# Antibody swaps against a DUF2087 domain-containing protein

The target, a DUF2087 domain-containing protein: MEDNKMTESEMKFRDATIRNFFDKEGRLKSIPGQKKKKLVLLEHLISKLNAENQYTEKEINAFIKQYHDDFCTIRREFIVQGFMDREDNMYRINGREMWTKWEELK

The starting antibody Fv, its heavy and light chains each numbered sequentially: VH: QVQLVQSGAEVKKPGASVKVSCKASGYTFNSFSITWVRQAPGQGLEWMGWIDYITGITNYAQRLQGRVTMTTDTSTSTAYMELRSLRSDDTAVYYCARKWVMPSPKRPTGFEPWGQGTLVTVSS VL: DIQMTQSPSSLSASVGDRVTITCRASQSVLSSLNWYQQKPGKAPKLLISAANTLESGVPSRFSGSGSGTDFTLTISSLQPDDFATYYCQQNMFNPSTFGQGTKLEIK

In silico complex, binder last:
């Protein structure tokens, strides 16, 4: 199944958000307050993981901590915004159709 | 015993496309993906991407984005990998491999089993 | 992409020797590290998953250790059947990546 292409404006927004909130080593400087920017950040982070896998909570915490110390907040947002689901102490990455999409916000 | 059986060797010219099949025989489980890996002659293993066998969700290696398409046909228990705009450096053995999506103490978290490989030769 | 660097690239050893192959990841992959054996003309075979879990049917002379960035495959007493190329693979990050391989030759 082919993904829809992003508009030029959407690519610019995403790229600017990543530049503003991640340092040159790829670590997150701060969690954005604006929901649209936060969703861009969450999508950027979740895309680093191999979606074939399931992860324990410890593994997700360790992954997030490589980018930001407040892993509890980011882990909770992964669940709330539909990027991940949790069952029997295991986390899996949902299909993109389940994600809250920053492109659909104003 | 699950086995992955791939289509036969192919010889192609630059600019052509190739579509390799990977048929699962034996029991088929709903919770696995098919990963494609290639190996140029005398070289190491290169991950190409994967497809969730049931949902069809894919993820491709960035270097291959735009040239590769992976699909499944669940009615025939077959996965396919198509590589377009072939170049001579695409000459390789192409493998399919299974990965369990739901880990457990008795299920490997690596790729197992592997298909026998399909040699694709690209030459003018 | 996560770079996986194996050492050595090749080695020769005698039957009965203890052989150690290392794999280093460019960033932590936790314990999401697999080892494969590949013989000429054959598909890779999974030996070890999750850094240290020996796969069913794999001889107990094979073992894996490490976590984070540094991993080791050990063959405690080399056998003639162990002539092969060995690959490590991280599967935590997208894309999954393999080490360049270690060719083990039996003297």
């Amino acid at each position: 199944m082919e993904d829809n292409k992003m508009t030029e404006s959407e690519m610019k927004f995403r790229d600017a958000t990543i530049r503003n909130f991640f340092d040159k080593e790829g670590r997150l400087k701060s969690i954005p307050g604006q929901k649209k920017k936060k969703l861009v950040l969450l999508e950027h982070l979740i895309s680093k993981l191999n979606a074939e896998n399931q992860y324990t909570e410890k593994e997700i915490n360790a992954f997030i901590k490589q980018y930001h110390d407040d892993f509890c907040t980011i882990r909770r947002e992964f669940i709330v915004q539909g990027f991940m689901d949790r069952e029997d102490n295991m986390y899996r990455i949902n299909g993109r159709e389940m994600w809250t999409k920053w492109e659909e916000l104003k | 015993q699950v086995q992955l059986v791939q289509s036969g060797a192919e010889v192609k010219k630059p600019g052509a496309s190739v579509k390799v099949s990977c048929k699962a025989s034996g029991y088929t489980f709903n919770s696995f993906s098919i990963t494609w890996v290639r190996q140029a002659p005398g070289q190491g293993l290169e991950w190409m991407g994967w497809i969730d066998y049931i949902t069809g969700i894919t993820n491709y290696a960035q270097r291959l984005q735009g040239r590769v398409t992976m699909t499944t046909d669940t009615s025939t228990s077959t996965a396919y990998m198509e590589l377009r705009s072939l170049r001579s450096d695409d000459t390789a053995v192409y493998y399919c491999a299974r990965k369990w999506v739901m880990p457990s103490p008795k299920r490997p978290t690596g790729f197992e089993p592997w298909g026998q490989g399909t040699l694709v030769t690209v030459s003018s | 992409d996560i770079q996986m660097t194996q050492s050595p690239s090749s080695l020769s050893a005698s039957v009965g020797d203890r052989v150690t192959i290392t794999c280093r990841a460019s960033q932590s992959v936790l314990s999401s590290l697999n080892w494969y054996q590949q013989k000429p003309g054959k598909a890779p075979k999974l030996l070890i998953s999750a850094a240290n879990t020996l796969e069913s049917g794999v001889p107990s002379r094979f073992s894996g250790s490490g976590s984070g960035t540094d991993f080791t495959l050990t063959i405690s007493s080399l056998q003639p059947d162990d002539f092969a190329t060995y690959y490590c693979q991280q599967n935590m990050f997208n894309p999954s990546t393999f080490g360049q391989g270690t060719k083990l030759e039996i003297k």

All structures and binding effects described here are computed predictions, not experimental observations.

## The CDR3 loops and heavy CDR2

Should heavy K99H and V101R with light N94D be considered a downgrade from the template, the best design so far? Yes, a large predicted downgrade. In the template, heavy K99 lies against target E52 and hydrogen-bonds to N53, heavy V101 grazes the target, and light N94 pairs backbones with target K48. The variant cannot be placed reliably, so the responsible swap is unknown.

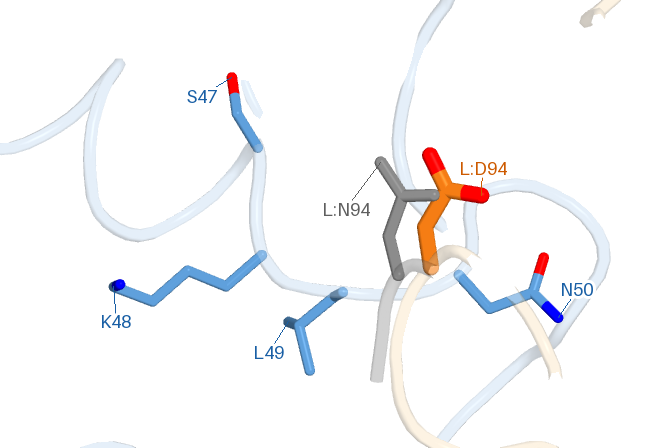
Light N94D near target K48 and N50, with the old side chain gray, the new one orange and target residues blue. These views use one predicted model apiece and draw its polar contacts as dashes; the text goes by what most predictions agree on, which may be fewer bonds.

Is heavy P103K with light N94I predicted to improve on the template? Yes, an improvement. Heavy 103 trades contact with target M90 for a salt bridge to E87. Light I94 keeps the backbone bond to target K48 and also rests against N50. New backbone hydrogen bonds link heavy M102 to target Q54 and light S28 to target Q66. Charge pairing and added packing may both help, and both swaps enter the template.

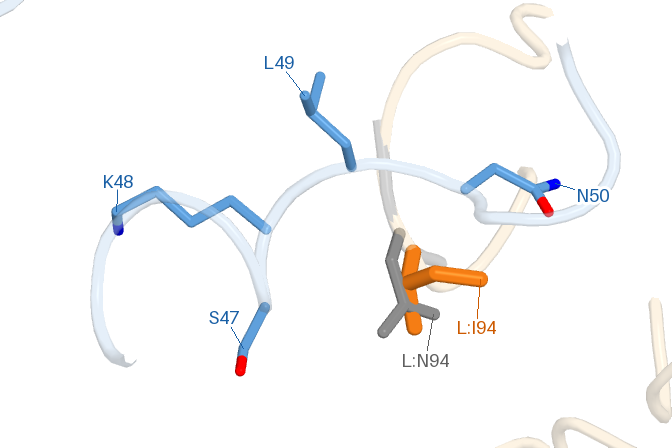
Light N94I beside target K48, L49 and N50.

With heavy D52R, P105S and T109N, does the antibody still hold the target as well? Yes, and the prediction is better still. Heavy D52 had no steady contact, whereas the longer arginine reaches the backbone of target A51. Light N91 also gains a hydrogen bond to target E52. Heavy 105 gives up contact with target M90, and heavy 109 stays uninvolved. Replacing an acid near target E52 plausibly helps, though this step does not isolate it. All three swaps carry forward.

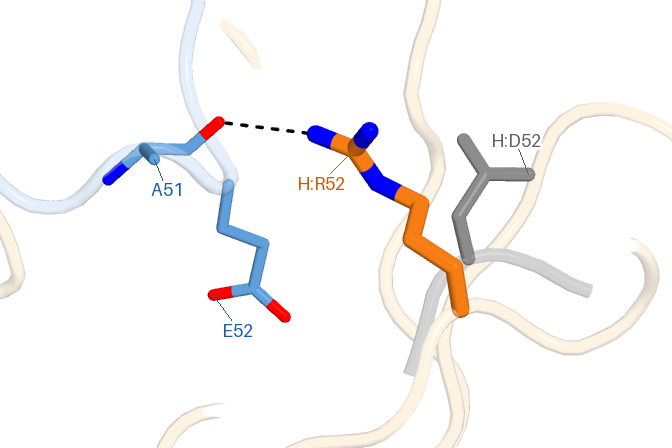
Heavy D52R beside target A51 and E52.

Does heavy K103R with light M92H gain or lose affinity? It loses a great deal of predicted affinity. Heavy R103 exchanges the salt bridge to target E87 for one to E59 and engages Q54 and M90. Light H92 retains methionine's contacts and adds target Y55. However, light Q27 and S28 lose their hydrogen bonds to target Q66 and Y67, which may outweigh these gains. The template stays.

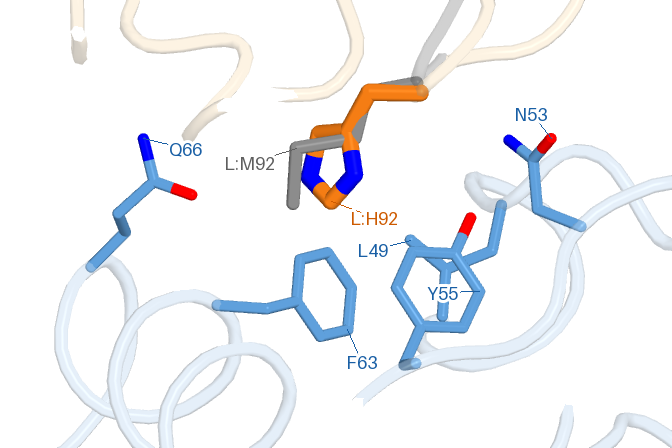
Light M92H among target L49, Y55 and F63.

## The light-chain loops and heavy CDR3

Should light N91Y with F93D count as a downgrade? Yes, a severe one in the prediction. Light N91 hydrogen-bonds to target N50, E52 and N53, while light F93 lies against target K48 and F63. No dependable bound arrangement emerges. Tyrosine may crowd the polar site, and aspartate would put charge against an aromatic ring.

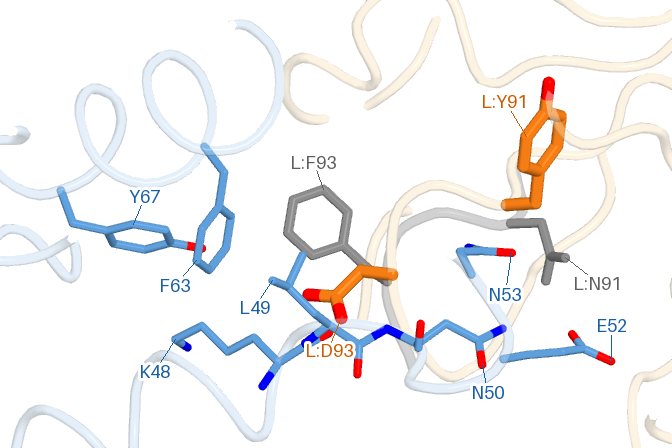
Light N91Y and F93D, laid onto the earlier design's pose, near target N50, E52 and F63.

Is heavy S104W with light L30K expected to be an improvement? No, a long step backward. Heavy S104 has no steady contact, while light L30 rests against target E59 and A62. Lysine might seem a natural partner for that glutamate, yet the variant finds no convincing placement. Lost nonpolar packing or the bulk of tryptophan could be responsible.

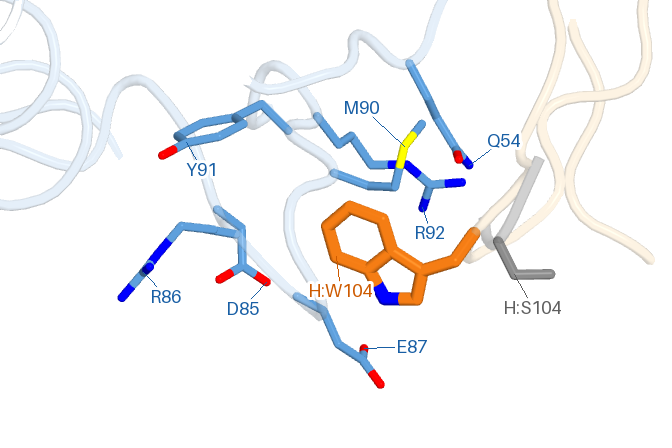
Heavy S104W near target Q54, E87 and M90.

Does the heavy K99M and K103S variant hold on as well as before? No, its modelled hold is much weaker. Heavy M99 still lies against target E52 but loses lysine's hydrogen bond to N53. Heavy S103 merely brushes target Q54, with no salt bridge to E87, and light N91 lets go of target E52. Removing two positive charges near acidic residues probably hurts.

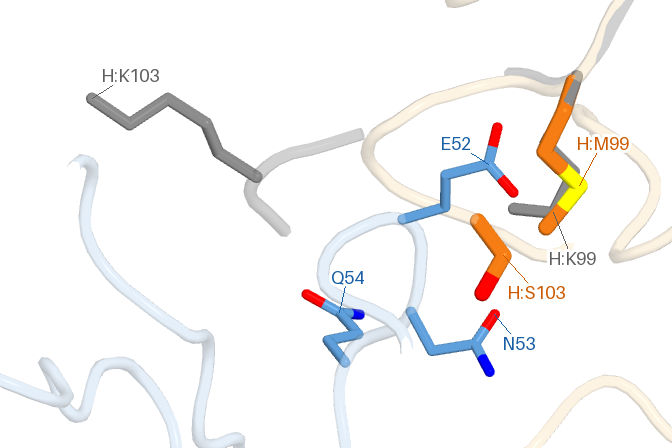
Heavy K99M and K103S near target E52, N53 and Q54, with the old binder laid onto the new pose.

Do light L30Y, M92I and F93A together gain or lose affinity? They lose heavily in predicted affinity. The original side chains cover target E59 and A62, L49 and F63, and K48 and F63, respectively. The variant has no trustworthy pose. Enlarging one, branching another and shrinking the third may spoil the fit, although all remain largely hydrophobic.

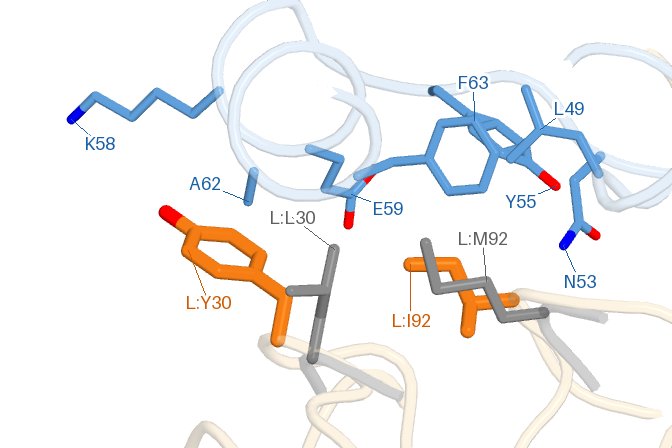
Light M92I and L30Y near target L49, E59, A62 and F63.

## Around target E52 and its neighbors

Is heavy S33N with W50L a downgrade from the template? Yes, a large computed downgrade. Both new residues touch target E52, but heavy 33 loses its hydrogen bond there, and heavy 50 loses its bond to target N50 and its contact with A51. Light N91 gains a backbone bond to target N50 but releases E52. Leucine lacks tryptophan's broad ring and hydrogen-bond donor, which may explain part of the loss.

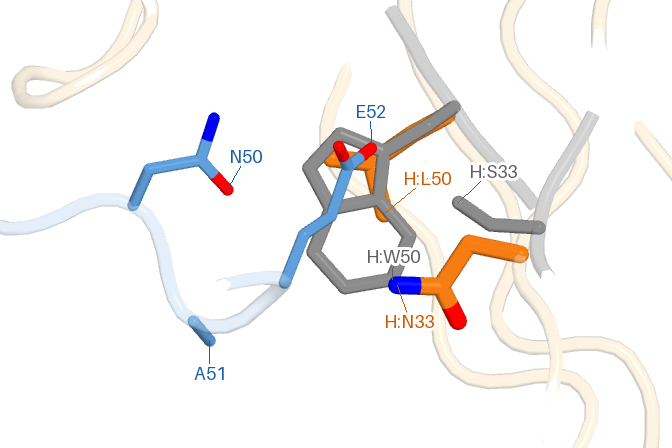
Heavy W50L and S33N beside target N50, A51 and E52.

Is heavy S33A with light S28G and F93L predicted to be an improvement? No, a major step backward. In the template, heavy S33 bonds to target E52, the light S28 backbone bonds to target Q66, and light F93 meets target K48 and F63. The variant's position is too uncertain to read new contacts. A missing hydroxyl, a looser backbone and a lost ring are all possible causes.

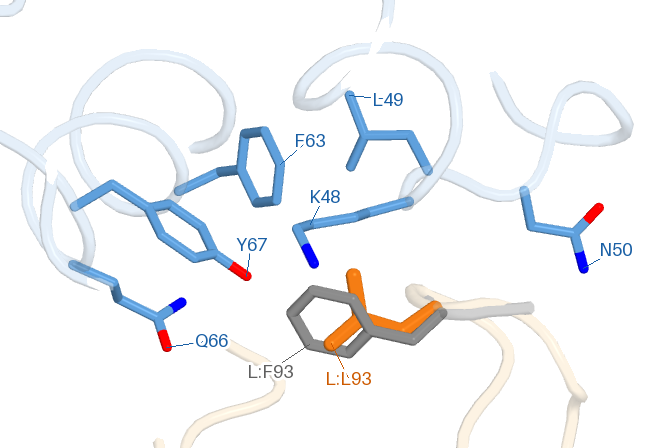
Light F93L near target K48, F63 and Y67.

With heavy S33A, R52K and S104N, is the target held as well as before? No, far less well in the model. Heavy A33 cannot hydrogen-bond through its side chain and only skims target E52. Heavy K52 keeps arginine's charge but loses the bond to the target A51 backbone, and heavy 104 still makes no steady contact. This suggests that well-placed donors matter here beyond charge alone.

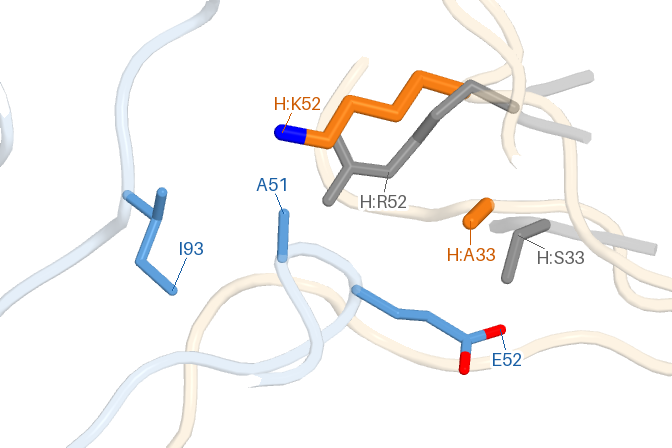
Heavy R52K and S33A beside target A51 and E52.

Does heavy V101K with light N91Q gain or lose affinity? It loses predicted affinity. Heavy 101, formerly just grazing target E52, now forms a salt bridge to E87 and touches R92, and heavy F32 and T35 add packing. Light Q91 keeps its backbone bond to target N53 but loses those to N50 and E52. Heavy S33, heavy W50 and light Q27 each lose a hydrogen bond too. The longer amide may unsettle a network that the salt bridge cannot replace.

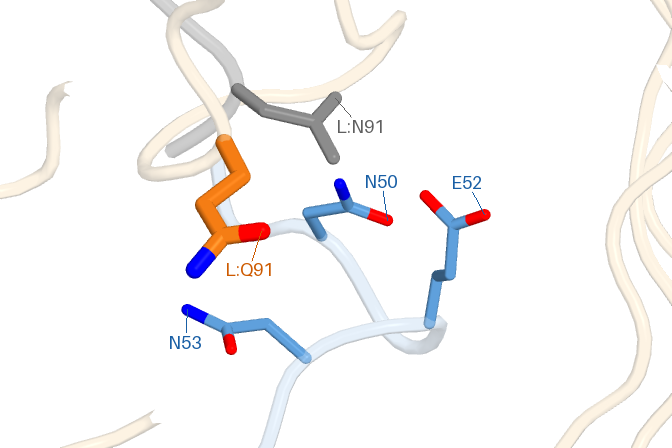
Light N91Q beside target N50, E52 and N53.

Should heavy S33R and W50F with light S28D be considered a downgrade? Yes, a steep predicted downgrade. The original residues hydrogen-bond to target E52, N50 and Q66, respectively, and no credible complex emerges after the swaps. Arginine may be too large for serine's place despite its complementary charge, and phenylalanine cannot donate tryptophan's hydrogen bond.

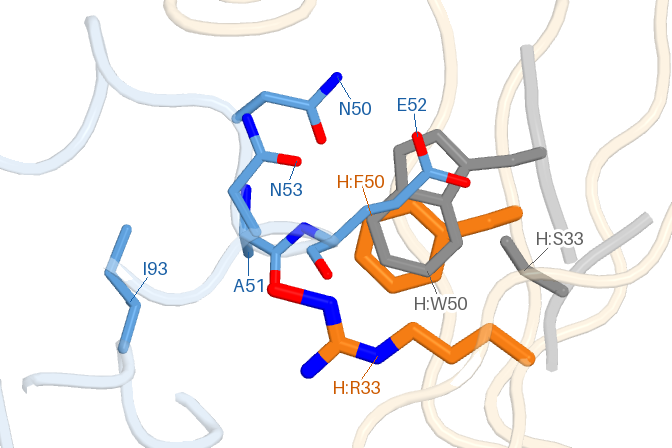
Heavy W50F and S33R near target N50, A51 and E52.

## Light CDR1 and the heavy-chain loops

Is heavy S105H with light Q27L and S28T expected to improve on the template? No, a step backward. Heavy 105 remains without steady contact. Light T28 keeps the backbone bond to target Q66 and adds side-chain contact, but light L27 only leans on Q66, where glutamine bonded to both Q66 and Y67. This edge of the target seems to prefer a polar partner.

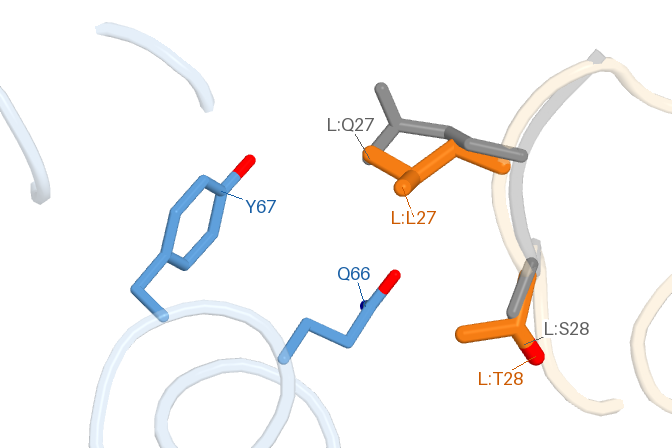
Light Q27L and S28T beside target Q66 and Y67.

Does heavy M102R with light S32F hold the target as well as before? Yes, and it is predicted to hold much better. Heavy M102 only brushed target Q54, whereas arginine lies against M90. Light S32 had no steady contact, whereas phenylalanine meets target N53, Y55 and E59. Both larger side chains appear to fill unused space, so neither earns the credit alone. Both join the template.

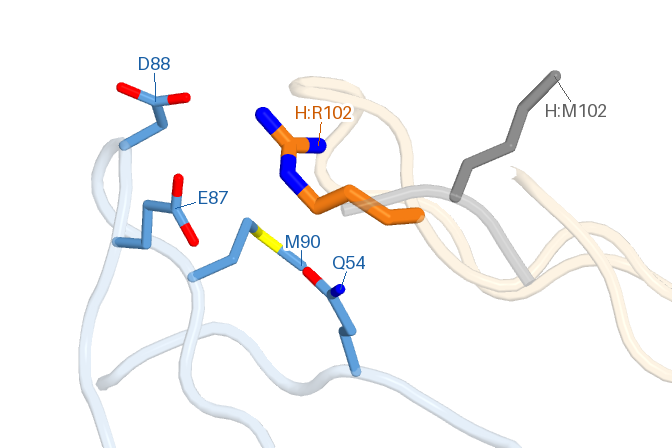
Heavy M102R near target Q54, E87 and M90.

Does heavy S104A with S105N gain or lose affinity? Neither; predicted affinity is about the same. Both serines only graze target M90, and neither replacement makes a steady contact. These positions seem to contribute little directly, and the template stays.

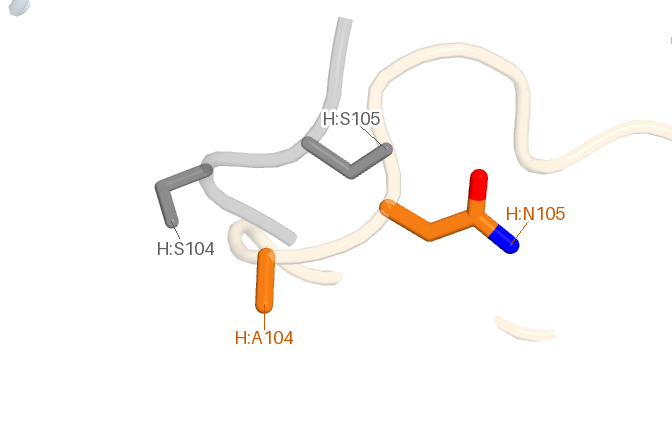
Heavy S104A and S105N, with the old binder laid onto the new pose and no target residue close enough to draw.

Is heavy S33H with S105F a downgrade? Yes, a predicted downgrade. Heavy H33 preserves serine's hydrogen bond and packing with target E52, and heavy F105 turns a faint touch on target M90 into firmer contact. Yet heavy R52 loses its bond to the target A51 backbone, perhaps because histidine crowds it.

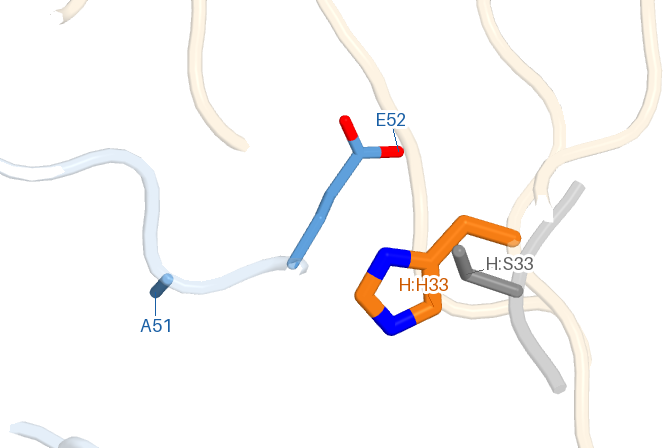
Heavy S33H beside target A51 and E52.

Is heavy P108N with F111Y predicted to be an improvement? No, roughly equal. Heavy 108 shifts a glancing contact from target E59 to N53, and the hydroxyl of heavy Y111 adds a hydrogen bond to target E52. That glutamate already has several partners, so another may add little. Neither swap is kept.

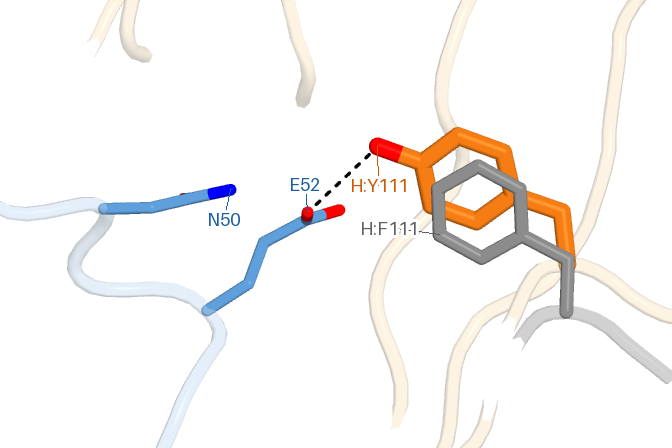
Heavy F111Y near target N50 and E52.

## What the target wants

The best design carries heavy D52R, M102R, P103K, P105S and T109N with light S32F and N94I. It has a confidently modelled interface and is predicted to bind far better than the start.

Its sequence: VH: QVQLVQSGAEVKKPGASVKVSCKASGYTFNSFSITWVRQAPGQGLEWMGWIRYITGITNYAQRLQGRVTMTTDTSTSTAYMELRSLRSDDTAVYYCARKWVRKSSKRPNGFEPWGQGTLVTVSS VL: DIQMTQSPSSLSASVGDRVTITCRASQSVLSFLNWYQQKPGKAPKLLISAANTLESGVPSRFSGSGSGTDFTLTISSLQPDDFATYYCQQNMFIPSTFGQGTKLEIK

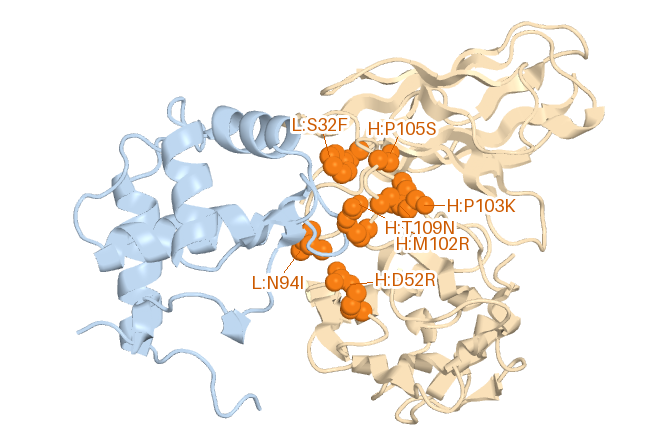
The whole final complex, with the target pale blue, the binder pale orange and side chains that differ from the start as orange spheres.

The predictions favor a closely fitted polar network around target N50 to N53. It uses small hydroxyls at heavy 33 and 35, tryptophan at heavy 50, arginine at heavy 52, lysine at heavy 99 and a short amide at light 91.

Beside that network, they favor hydrophobic packing: light M92 and F93 against target F63, light L30 against target E59 and A62, light F32 against target Y55, and light I94 against target N50. Light 92 and 94 also pair backbones with the target. At the edges, light Q27 supplies hydrogen bonds to target Q66 and Y67, and the long heavy R102 meets target M90. Heavy K103 arrived with a gain, though its salt bridge is not among the final contacts.

Because swaps always came in groups, individual preferences remain inferences. The predictions argue against replacing heavy S33, stripping donors from the polar network, reshaping or charging light 30, 92 and 93, and adding salt bridges or packing at the expense of established hydrogen bonds.